# Fitting a helical minibinder to arsenate reductase

The site considered here on arsenate reductase from Pseudomonadota mixes small aliphatic side chains with glutamates, glutamines and a histidine. This poses a chemical problem: covering the nonpolar groups also displaces water from their polar neighbors, which then need other partners. The binder is a 90-residue protein that approaches this surface with its first two helices. All structures and outcomes described here come from calculation, with no experimental measurement.

Target sequence: MNPSSSTSSPRVTIYHNARCSNSRGALAILREQGIEPEIVDYIAQPLDVSQLKALIGLLRVPVRDVMRSKEAVFQELGLDAAGVSDSQLIEAIAQHPILLNRPIVVTGERALLCRPPELVRNLLEN

Starting binder sequence: MTEEERRRLAASLPFFMRVQFVKARKDFLELKRRGRLGPRVVRRLLREGYREMYRSFAANYGPEFAGIDYRREFRRFFRRWARRLRAAVA

Co-folded model of the target and the binder:
């Protein structure tokens, strides 16, 4: 008998903002499917540059596609300018976490920005 | 270091410093509003801020500038940054 044995399903993480209806919706869908994800409040506990690079790498989309361009700080920092590199955008997110769009759901080596929240089902089917 | 790499460093540091400045100024002004931004607090926050900012720059931009010793330039930009921040929250 192996007393230290543990069986785990693929861990699911949601980068979540409780004030966001899409975040709440995606979390609700996960729970409907019997999944209790790790919930990351990335506003209260900001991701550092290393964590952001890893997360955005899993999304496989341009950094700008996972940013919130409607935030005042986006304009304040001039993030629309053509010369702003991915490293610069990531630094901006690390220091101003509201710039990261949400919810982002991660399972294993796959991630998806779930806007609308029903997209989380695509991540779960595979 | 190539001329293009040198130009990119010279562009990247000012942008990095601006991103950090916007956040630091906001945080410092909030502390001041609450009556909690004294000289000892400023000194501590700037010391901690230097270490954190250098680590963030190295983690994010280091691979892009591999083989370039930017420590001297970073320190020079930080001194100006810190002076500007003190002035902005005085």
């Amino acid at each position: 008998m192996n007393p230290s044995s543990s069986t785990s399903s693929p861990r699911v993480t949601i980068y979540h903002n409780a004030r966001c209806s899409n975040s709440r919706g995606a979390l609700a869908i996960l729970r409907e499917q019997g999944i209790e994800p790790e919930i990351v409040d990335y506003i209260a506990q900001p991701l550092d540059v290393s964590q952001l690079k890893a997360l955005i790498g899993l999304l496989r989309v341009p950094v700008r596609d996972v940013m919130r361009s409607k935030e005042a700080v986006f304009q304040e920092l001039g993030l629309d300018a053509a010369g702003v590199s991915d490293s610069q955008l990531i630094e901006a997110i690390a220091q101003h976490p509201i710039l990261l769009n949400r919810p982002i759901v991660v399972t294993g080596e796959r991630a998806l920005l779930c806007r609308p929240p029903e997209l989380v089902r695509n991540l779960l089917e595979n | 270091m190539t001329e293009e790499e040198r130009r990119r460093l010279a562009a990247s540091l000012p942008f990095f410093m601006r991103v950090q400045f916007v956040k630091a100024r906001k945080d410092f002004l909030e502390l001041k509003r609450r009556g909690r931004l004294g000289p000892r607090v400023v000194r501590r926050l700037l010391r901690e801020g230097y270490r954190e900012m250098y680590r963030s720059f190295a983690a994010n931009y280091g691979p892009e500038f591999a083989g370039i010793d930017y420590r001297r330039e970073f320190r020079r930009f930080f001194r100006r940054w810190a002076r500007r921040l003190r002035a902005a929250v005085a």

In each round, a script makes one or more replacements in the incumbent, the best design so far. They are carried forward only if the variant outranks it.

## The helix faces around target Glu91

Round 1 makes the replacement Phe16Tyr in helix 1, and predicted binding is reduced. Both rings rest against target Glu91, and the added hydroxyl gains no hydrogen bond to the target. The contacts leave the decline unexplained.

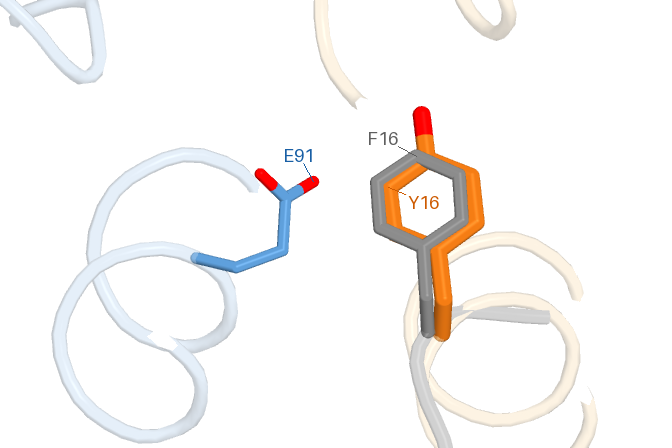
Phe16Tyr beside target Glu91, with the old side chain in gray, the new one in orange and the target in blue. Here and below, any dashes link polar atoms that lie close in one sampled model; some don't hold up in repeat predictions, and the text doesn't count them.

Round 2 combines Val19Gln, Gln20Tyr and Ser56Val, and the modelled interaction gets much weaker. In the incumbent, binder Val19 lies among target Leu77, Glu91, Ala92 and Gln95, while binder Gln20 and Ser56 (in helix 2) hydrogen-bond to Glu91. The variant cannot be placed reliably. Putting an amide in a partly nonpolar niche while removing the glutamate's partners is a plausible cause.

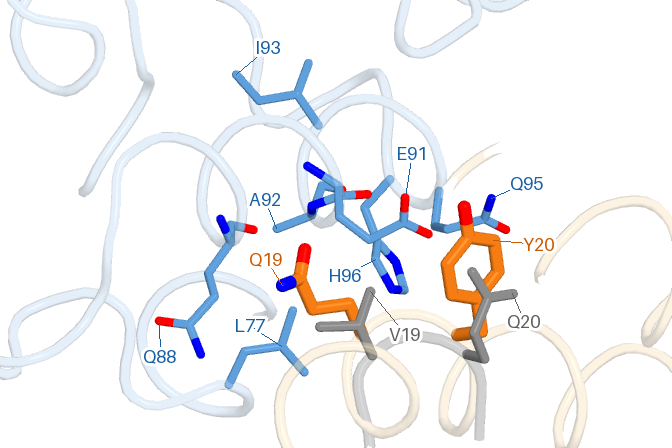
Val19Gln and Gln20Tyr, overlaid on the earlier design's pose, near target Leu77, Glu91, Ala92, Gln95 and His96.

With Lys26Arg, Phe28Met and Ser56Thr in round 3, predicted affinity increases. Binder Lys26 has no lasting contact, whereas Arg26 reaches from helix 1 to target Val73 and forms a salt bridge with Glu76, a natural partner for guanidinium. Position 28 stays off the interface. Thr56 gives up the serine's hydrogen bond to target Glu91 and only grazes Gln95.

Target Glu91 also changes partners elsewhere: its contacts with binder Phe16, Val19 and Gln20 fade, while Phe15 packs against it and Tyr61 hydrogen-bonds to it. Binder Arg18 gains a hydrogen bond to the backbone of target Leu77. The salt bridge may contribute, but no replacement is isolated, and all three are carried forward.

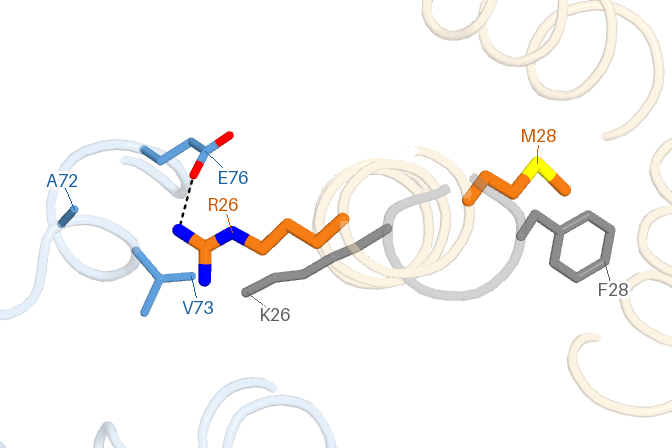
Lys26Arg and Phe28Met, shown with target Ala72, Val73 and Glu76.

Round 4 introduces Ser12Lys, Arg36Leu and Asn60Ala, a set that is disfavored by the calculation. Binder Lys12 in helix 1 brushes target Ser85 and Gln88, and loop position 36 remains out of contact. In helix 2, Ala60 is only loosely associated with target Val49 and its surroundings, much like the asparagine. Binder Phe15 loses its packing against target Glu91, but these small shifts identify no clear cause.

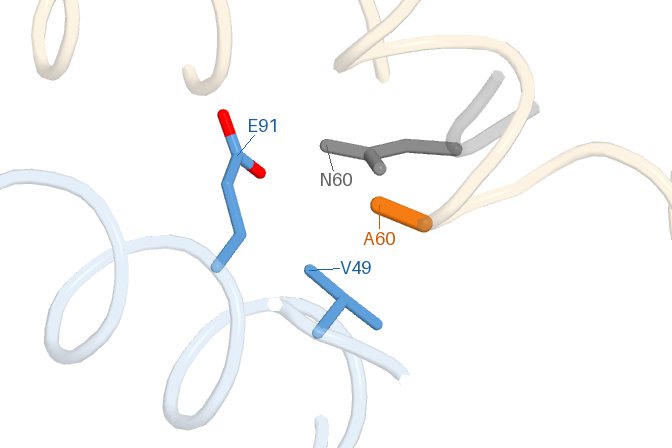
Asn60Ala near target Val49 and Glu91.

## The surface from target Glu76 to His96

In round 5, Arg18Tyr, Val19Ser and Arg26Val greatly reduce predicted binding. No dependable complex emerges. These helix 1 replacements remove the arginines that engage target Glu76 and the Leu77 backbone, and put a small hydroxyl where valine covers target Leu77 and Ala92. Both polar and nonpolar complementarity probably suffer.

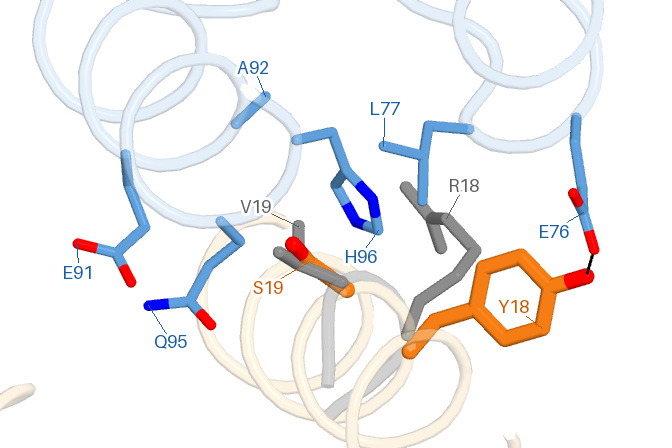
Val19Ser and Arg18Tyr with target Glu76, Leu77, Ala92, Gln95 and His96.

Round 6 tests Phe16Val, Arg18Glu and Tyr61Arg, and predicted affinity decreases sharply. The variant's position on the target is uncertain, so any explanation rests on the old contacts. Glutamate cannot donate the hydrogen bond that binder Arg18 gives to the backbone of target Leu77, and it brings negative charge toward Glu76. The Tyr61 ring and hydroxyl, which both engage target Glu91, are also gone.

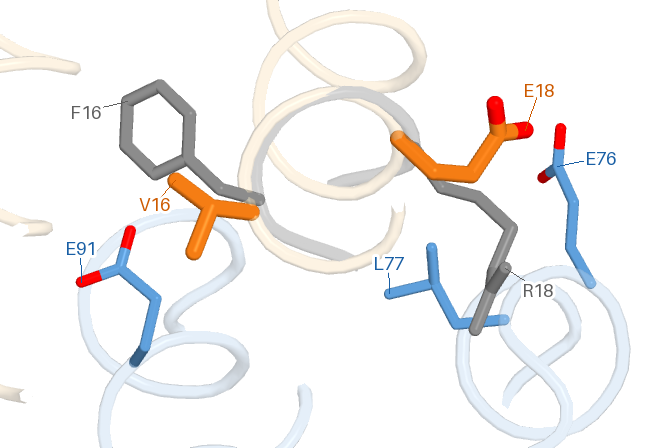
Arg18Glu and Phe16Val with target Glu76, Leu77 and Glu91.

Phe16Lys, Val22Thr and Tyr61Phe, in round 7, are strongly disfavored by the calculation. Binder Lys16 lies against target Glu91 without forming a salt bridge. Thr22 in helix 1 keeps the valine's contacts with target Leu77 and His96 but loses Glu76, and Phe61 has no persistent contact. Binder Phe15, Arg18 and Gln20 also lose interactions, although Lys23 settles against target His96. The missing tyrosine hydroxyl may matter, but its effect cannot be separated from the others.

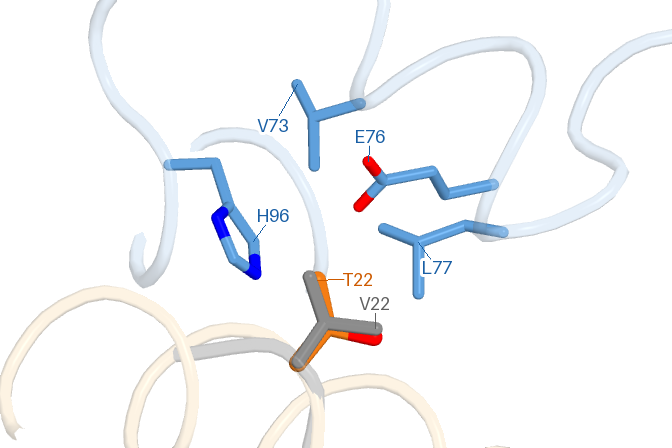
Val22Thr among target Val73, Glu76, Leu77 and His96.

Round 8 brings Phe16His, Lys23Asn and Arg26Tyr, and the modelled interaction becomes far weaker. The calculation finds no convincing arrangement. In the incumbent, binder Phe16 skims target Glu91, Lys23 skims Gln95 and His96, and Arg26 pairs with Glu76. Removing two positive charges opposite an acidic surface may account for part of the loss.

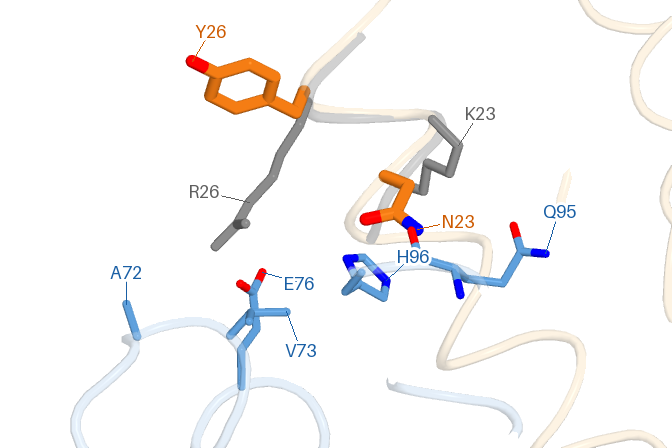
Lys23Asn and Arg26Tyr, superimposed on the earlier design's pose, with target Val73, Glu76, Gln95 and His96.

In round 9, Phe16Val, Arg18Glu and Gln20Ile cause a large drop in predicted affinity. The binding mode is again unresolved. Besides reversing the charge at position 18, the variant replaces binder Gln20, which lies along target Gln95, with a branched hydrocarbon that may suit this polar neighbor poorly.

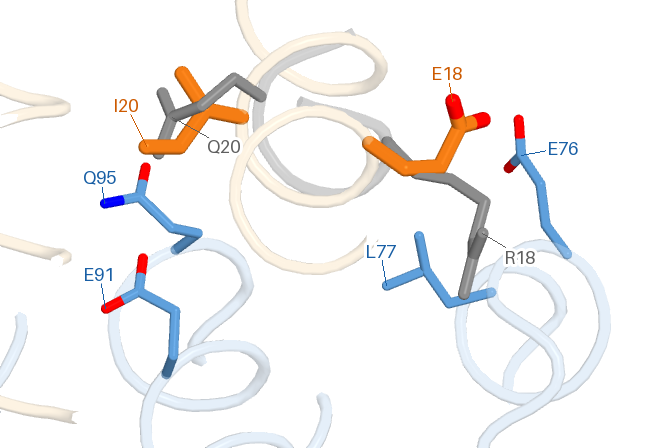
Arg18Glu and Gln20Ile with target Glu76, Leu77, Glu91 and Gln95.

Round 10 makes Phe15Ala, Arg18Leu and Tyr61Asp, and predicted binding is severely reduced. The variant has no trustworthy placement. In the incumbent, Phe15 of helix 1 spans target Leu79, Val84, Gln88 and Glu91, an area that a methyl group cannot cover. The side chain of binder Leu18 cannot hydrogen-bond, and Asp61 would be expected to repel target Glu91.

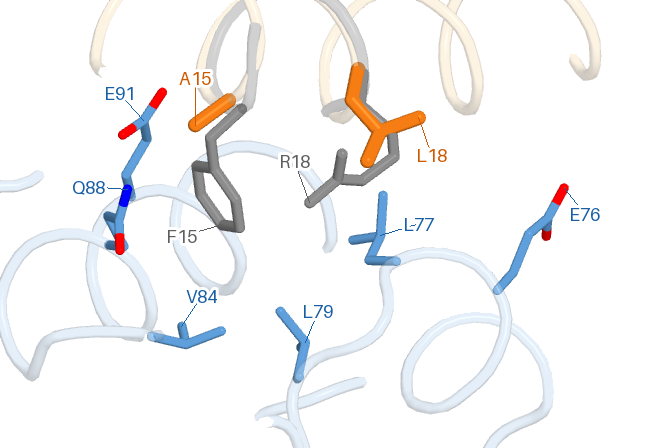
Phe15Ala and Arg18Leu, overlaid on the earlier design's pose, with target Leu77, Leu79, Val84, Gln88 and Glu91.

Round 11 joins Phe16Val and Arg18Glu with Arg26Gly, and the modelled interaction is much weaker. Binder Glu18 touches target Leu77 but sits close to the like charge of Glu76, while Gly26 loses the salt bridge and Val16 makes no stable contact. Binder Val22 comes away from target Leu77, and Tyr61 from Glu91. New contacts from binder Glu52 and Thr56 do not compensate. Charge repulsion could also apply in rounds 6 and 9, although all three variants share Phe16Val too.

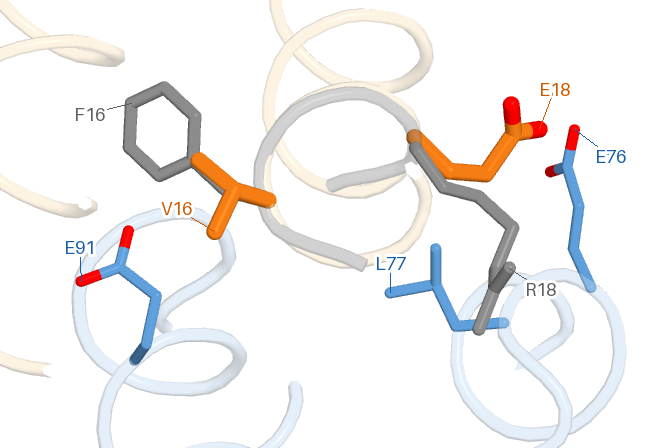
Arg18Glu and Phe16Val near target Glu76, Leu77 and Glu91.

## Binder position 16 and the surrounding polar contacts

Round 12 tests Phe16Ser alone, and predicted affinity decreases. The serine hydrogen-bonds to target Glu91, which the phenylalanine only grazes, but neighboring binder Phe15 loses its packing on that glutamate. In this background, the new hydrogen bond apparently does not repay the loss of the ring.

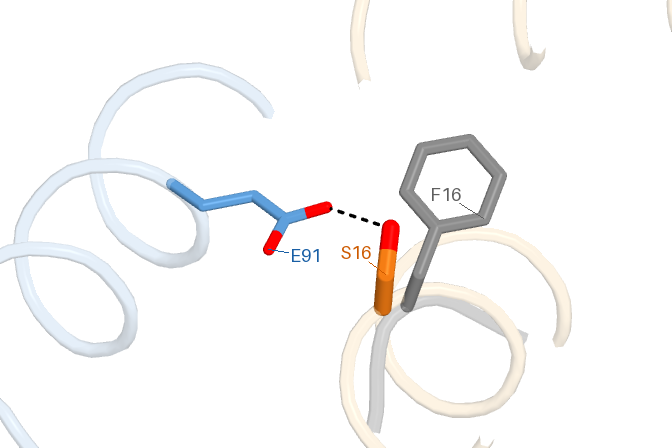
Phe16Ser beside target Glu91.

Arg18His, Lys23Arg and Tyr61Gln follow in round 13, and the calculation strongly disfavors them. No well-defined complex is obtained. Position 23 keeps its charge, but histidine may be too short to reach the backbone of target Leu77, and glutamine lacks the ring that binder Tyr61 lays against target Glu91.

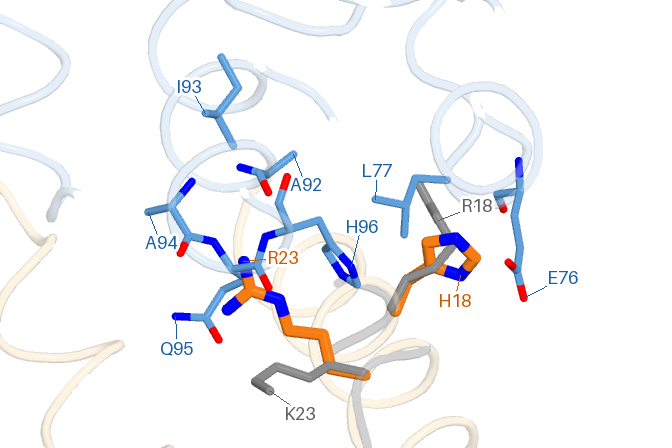
Lys23Arg and Arg18His, placed on the earlier design's pose, with target Glu76, Leu77, Gln95 and His96.

Round 14 combines Ser12Lys, Phe16Ser and Gln20Gly, and predicted binding is improved. Binder Ser16 again hydrogen-bonds to target Glu91, Gly20 gives up the contact with Gln95, and Lys12 has no lasting partner. In helix 2, Ala59 now meets target Val49, and Asn60 packs against target Ser87 and hydrogen-bonds to its backbone. Binder Phe15 loses its contact with Glu91, and Arg18 its bond to Leu77.

Because Phe16Ser alone is disfavored, the gain depends on one or both of its companions. Smaller side chains on helix 1 may let helix 2 settle closer to the target. All three replacements enter the incumbent.

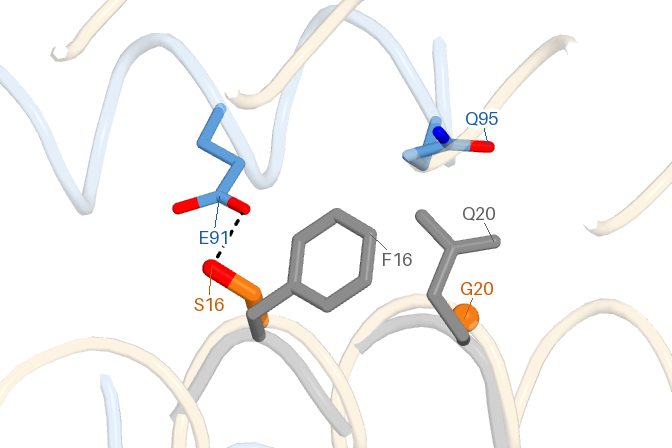
Phe16Ser and Gln20Gly with target Glu91 and Gln95.

With Thr2Ser, Ser16Phe and Arg34Glu in round 15, predicted affinity falls steeply. Binder positions 2, in the N-terminal loop, and 34, in helix 1, remain off the interface. Phe16 exchanges the hydrogen bond to target Glu91 for packing, and binder Ala59 and Tyr61 lose their contacts with target Val49 and Ser87, respectively. Binder Phe15 regains Glu91, and Arg25 forms a salt bridge with target Glu76. The restored ring may disturb the seating of helix 2, although the charge reversal at position 34 could also contribute.

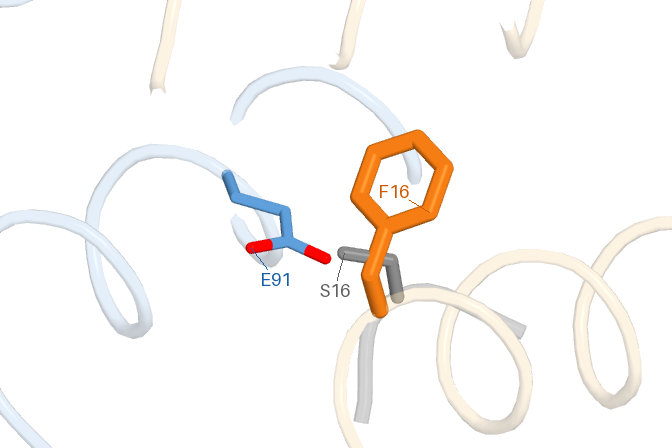
Ser16Phe beside target Glu91.

## Helix 2 opposite target Val49, Lys53 and Ser87

Round 16 makes Asn60Ala alone, and the modelled interaction gets stronger. The asparagine's hydrogen bonds to target Lys53 and Ser87 disappear, but Ala60 still touches Val49 and makes a backbone hydrogen bond to Ser87. Binder Ala59 gains a backbone hydrogen bond to target Lys53, and Tyr61 now rests on Gln88. The smaller side chain seems to let the main chain approach more closely, and it is carried forward. Its presence in the disfavored set of round 4 suggests that background or accompanying replacements matter.

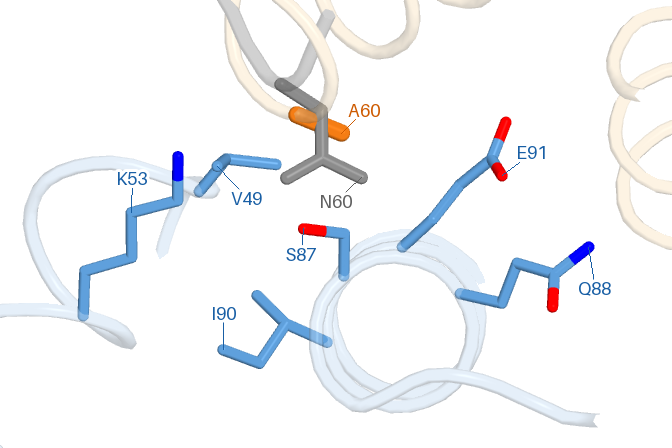
Asn60Ala among target Val49, Lys53, Ser87, Gln88 and Glu91.

In round 17, Phe57Asn greatly reduces predicted binding. Binder Phe57 makes only glancing contact with target Glu91, and the asparagine has no steady partner. Nevertheless, binder Thr56 loses its packing on Glu91 and Ala59 loses both Val49 and Lys53, while Arg26 regains target Val73. The ring probably helps hold helix 2 in position. The incumbent is retained.

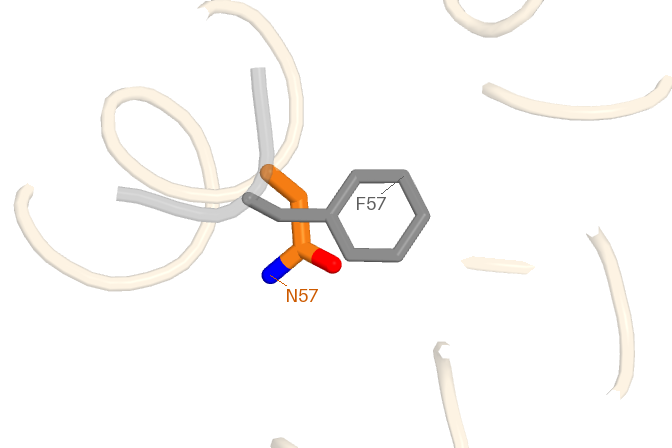
Phe57Asn, with the old binder superimposed on the new pose.

## The complete interface

The best design overall is that of round 16, which the calculation ranks far above the start. It carries Ser12Lys, Phe16Ser, Gln20Gly, Lys26Arg, Phe28Met, Ser56Thr and Asn60Ala.

Final binder sequence: MTEEERRRLAAKLPFSMRVGFVKARRDMLELKRRGRLGPRVVRRLLREGYREMYRTFAAAYGPEFAGIDYRREFRRFFRRWARRLRAAVA

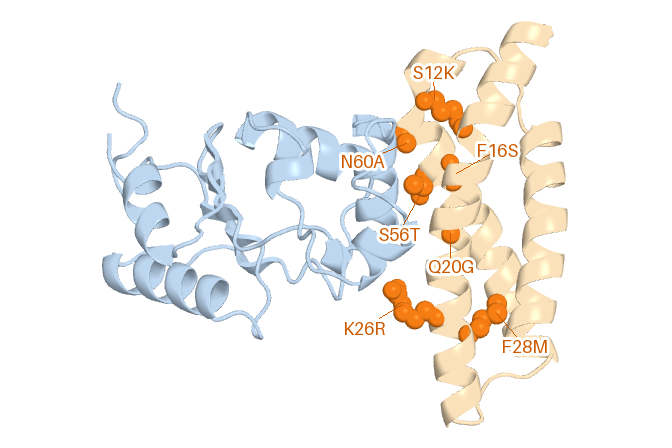
The final complex, with the target in pale blue, the binder in pale orange and the side chains that differ from the start as orange spheres.

The predictions favor a nonpolar ridge on binder helix 1. An aromatic Phe15 covers target Leu79, Val84 and Gln88, while the compact Val19 and Val22 lie around target Leu77 and His96. Beside them, the long side chain of binder Lys23 rests on target Gln95 and His96. Target Glu91 is best served by hydroxyl donors, supplied by binder Ser16 and Tyr61, although serine is favored only in the company of Lys12 and Gly20.

On helix 2, the favored design sets Glu52 against target Gln95, and Thr56 packs on Glu91 while hydrogen-bonding to Gln95. Small residues at binder positions 59 and 60 cover target Val49 and allow backbone hydrogen bonds to Lys53 and Ser87. Phe57 is worth keeping despite its slight direct contact.

The calculations also lean toward keeping arginine at binder positions 18 and 26, although neither is tested alone and neither holds a steady contact in the final model. With the same caution about combined replacements, they argue against negative charge facing target Glu76 or Glu91, polar residues at binder positions 19 and 22, and loss of Phe15 or Tyr61.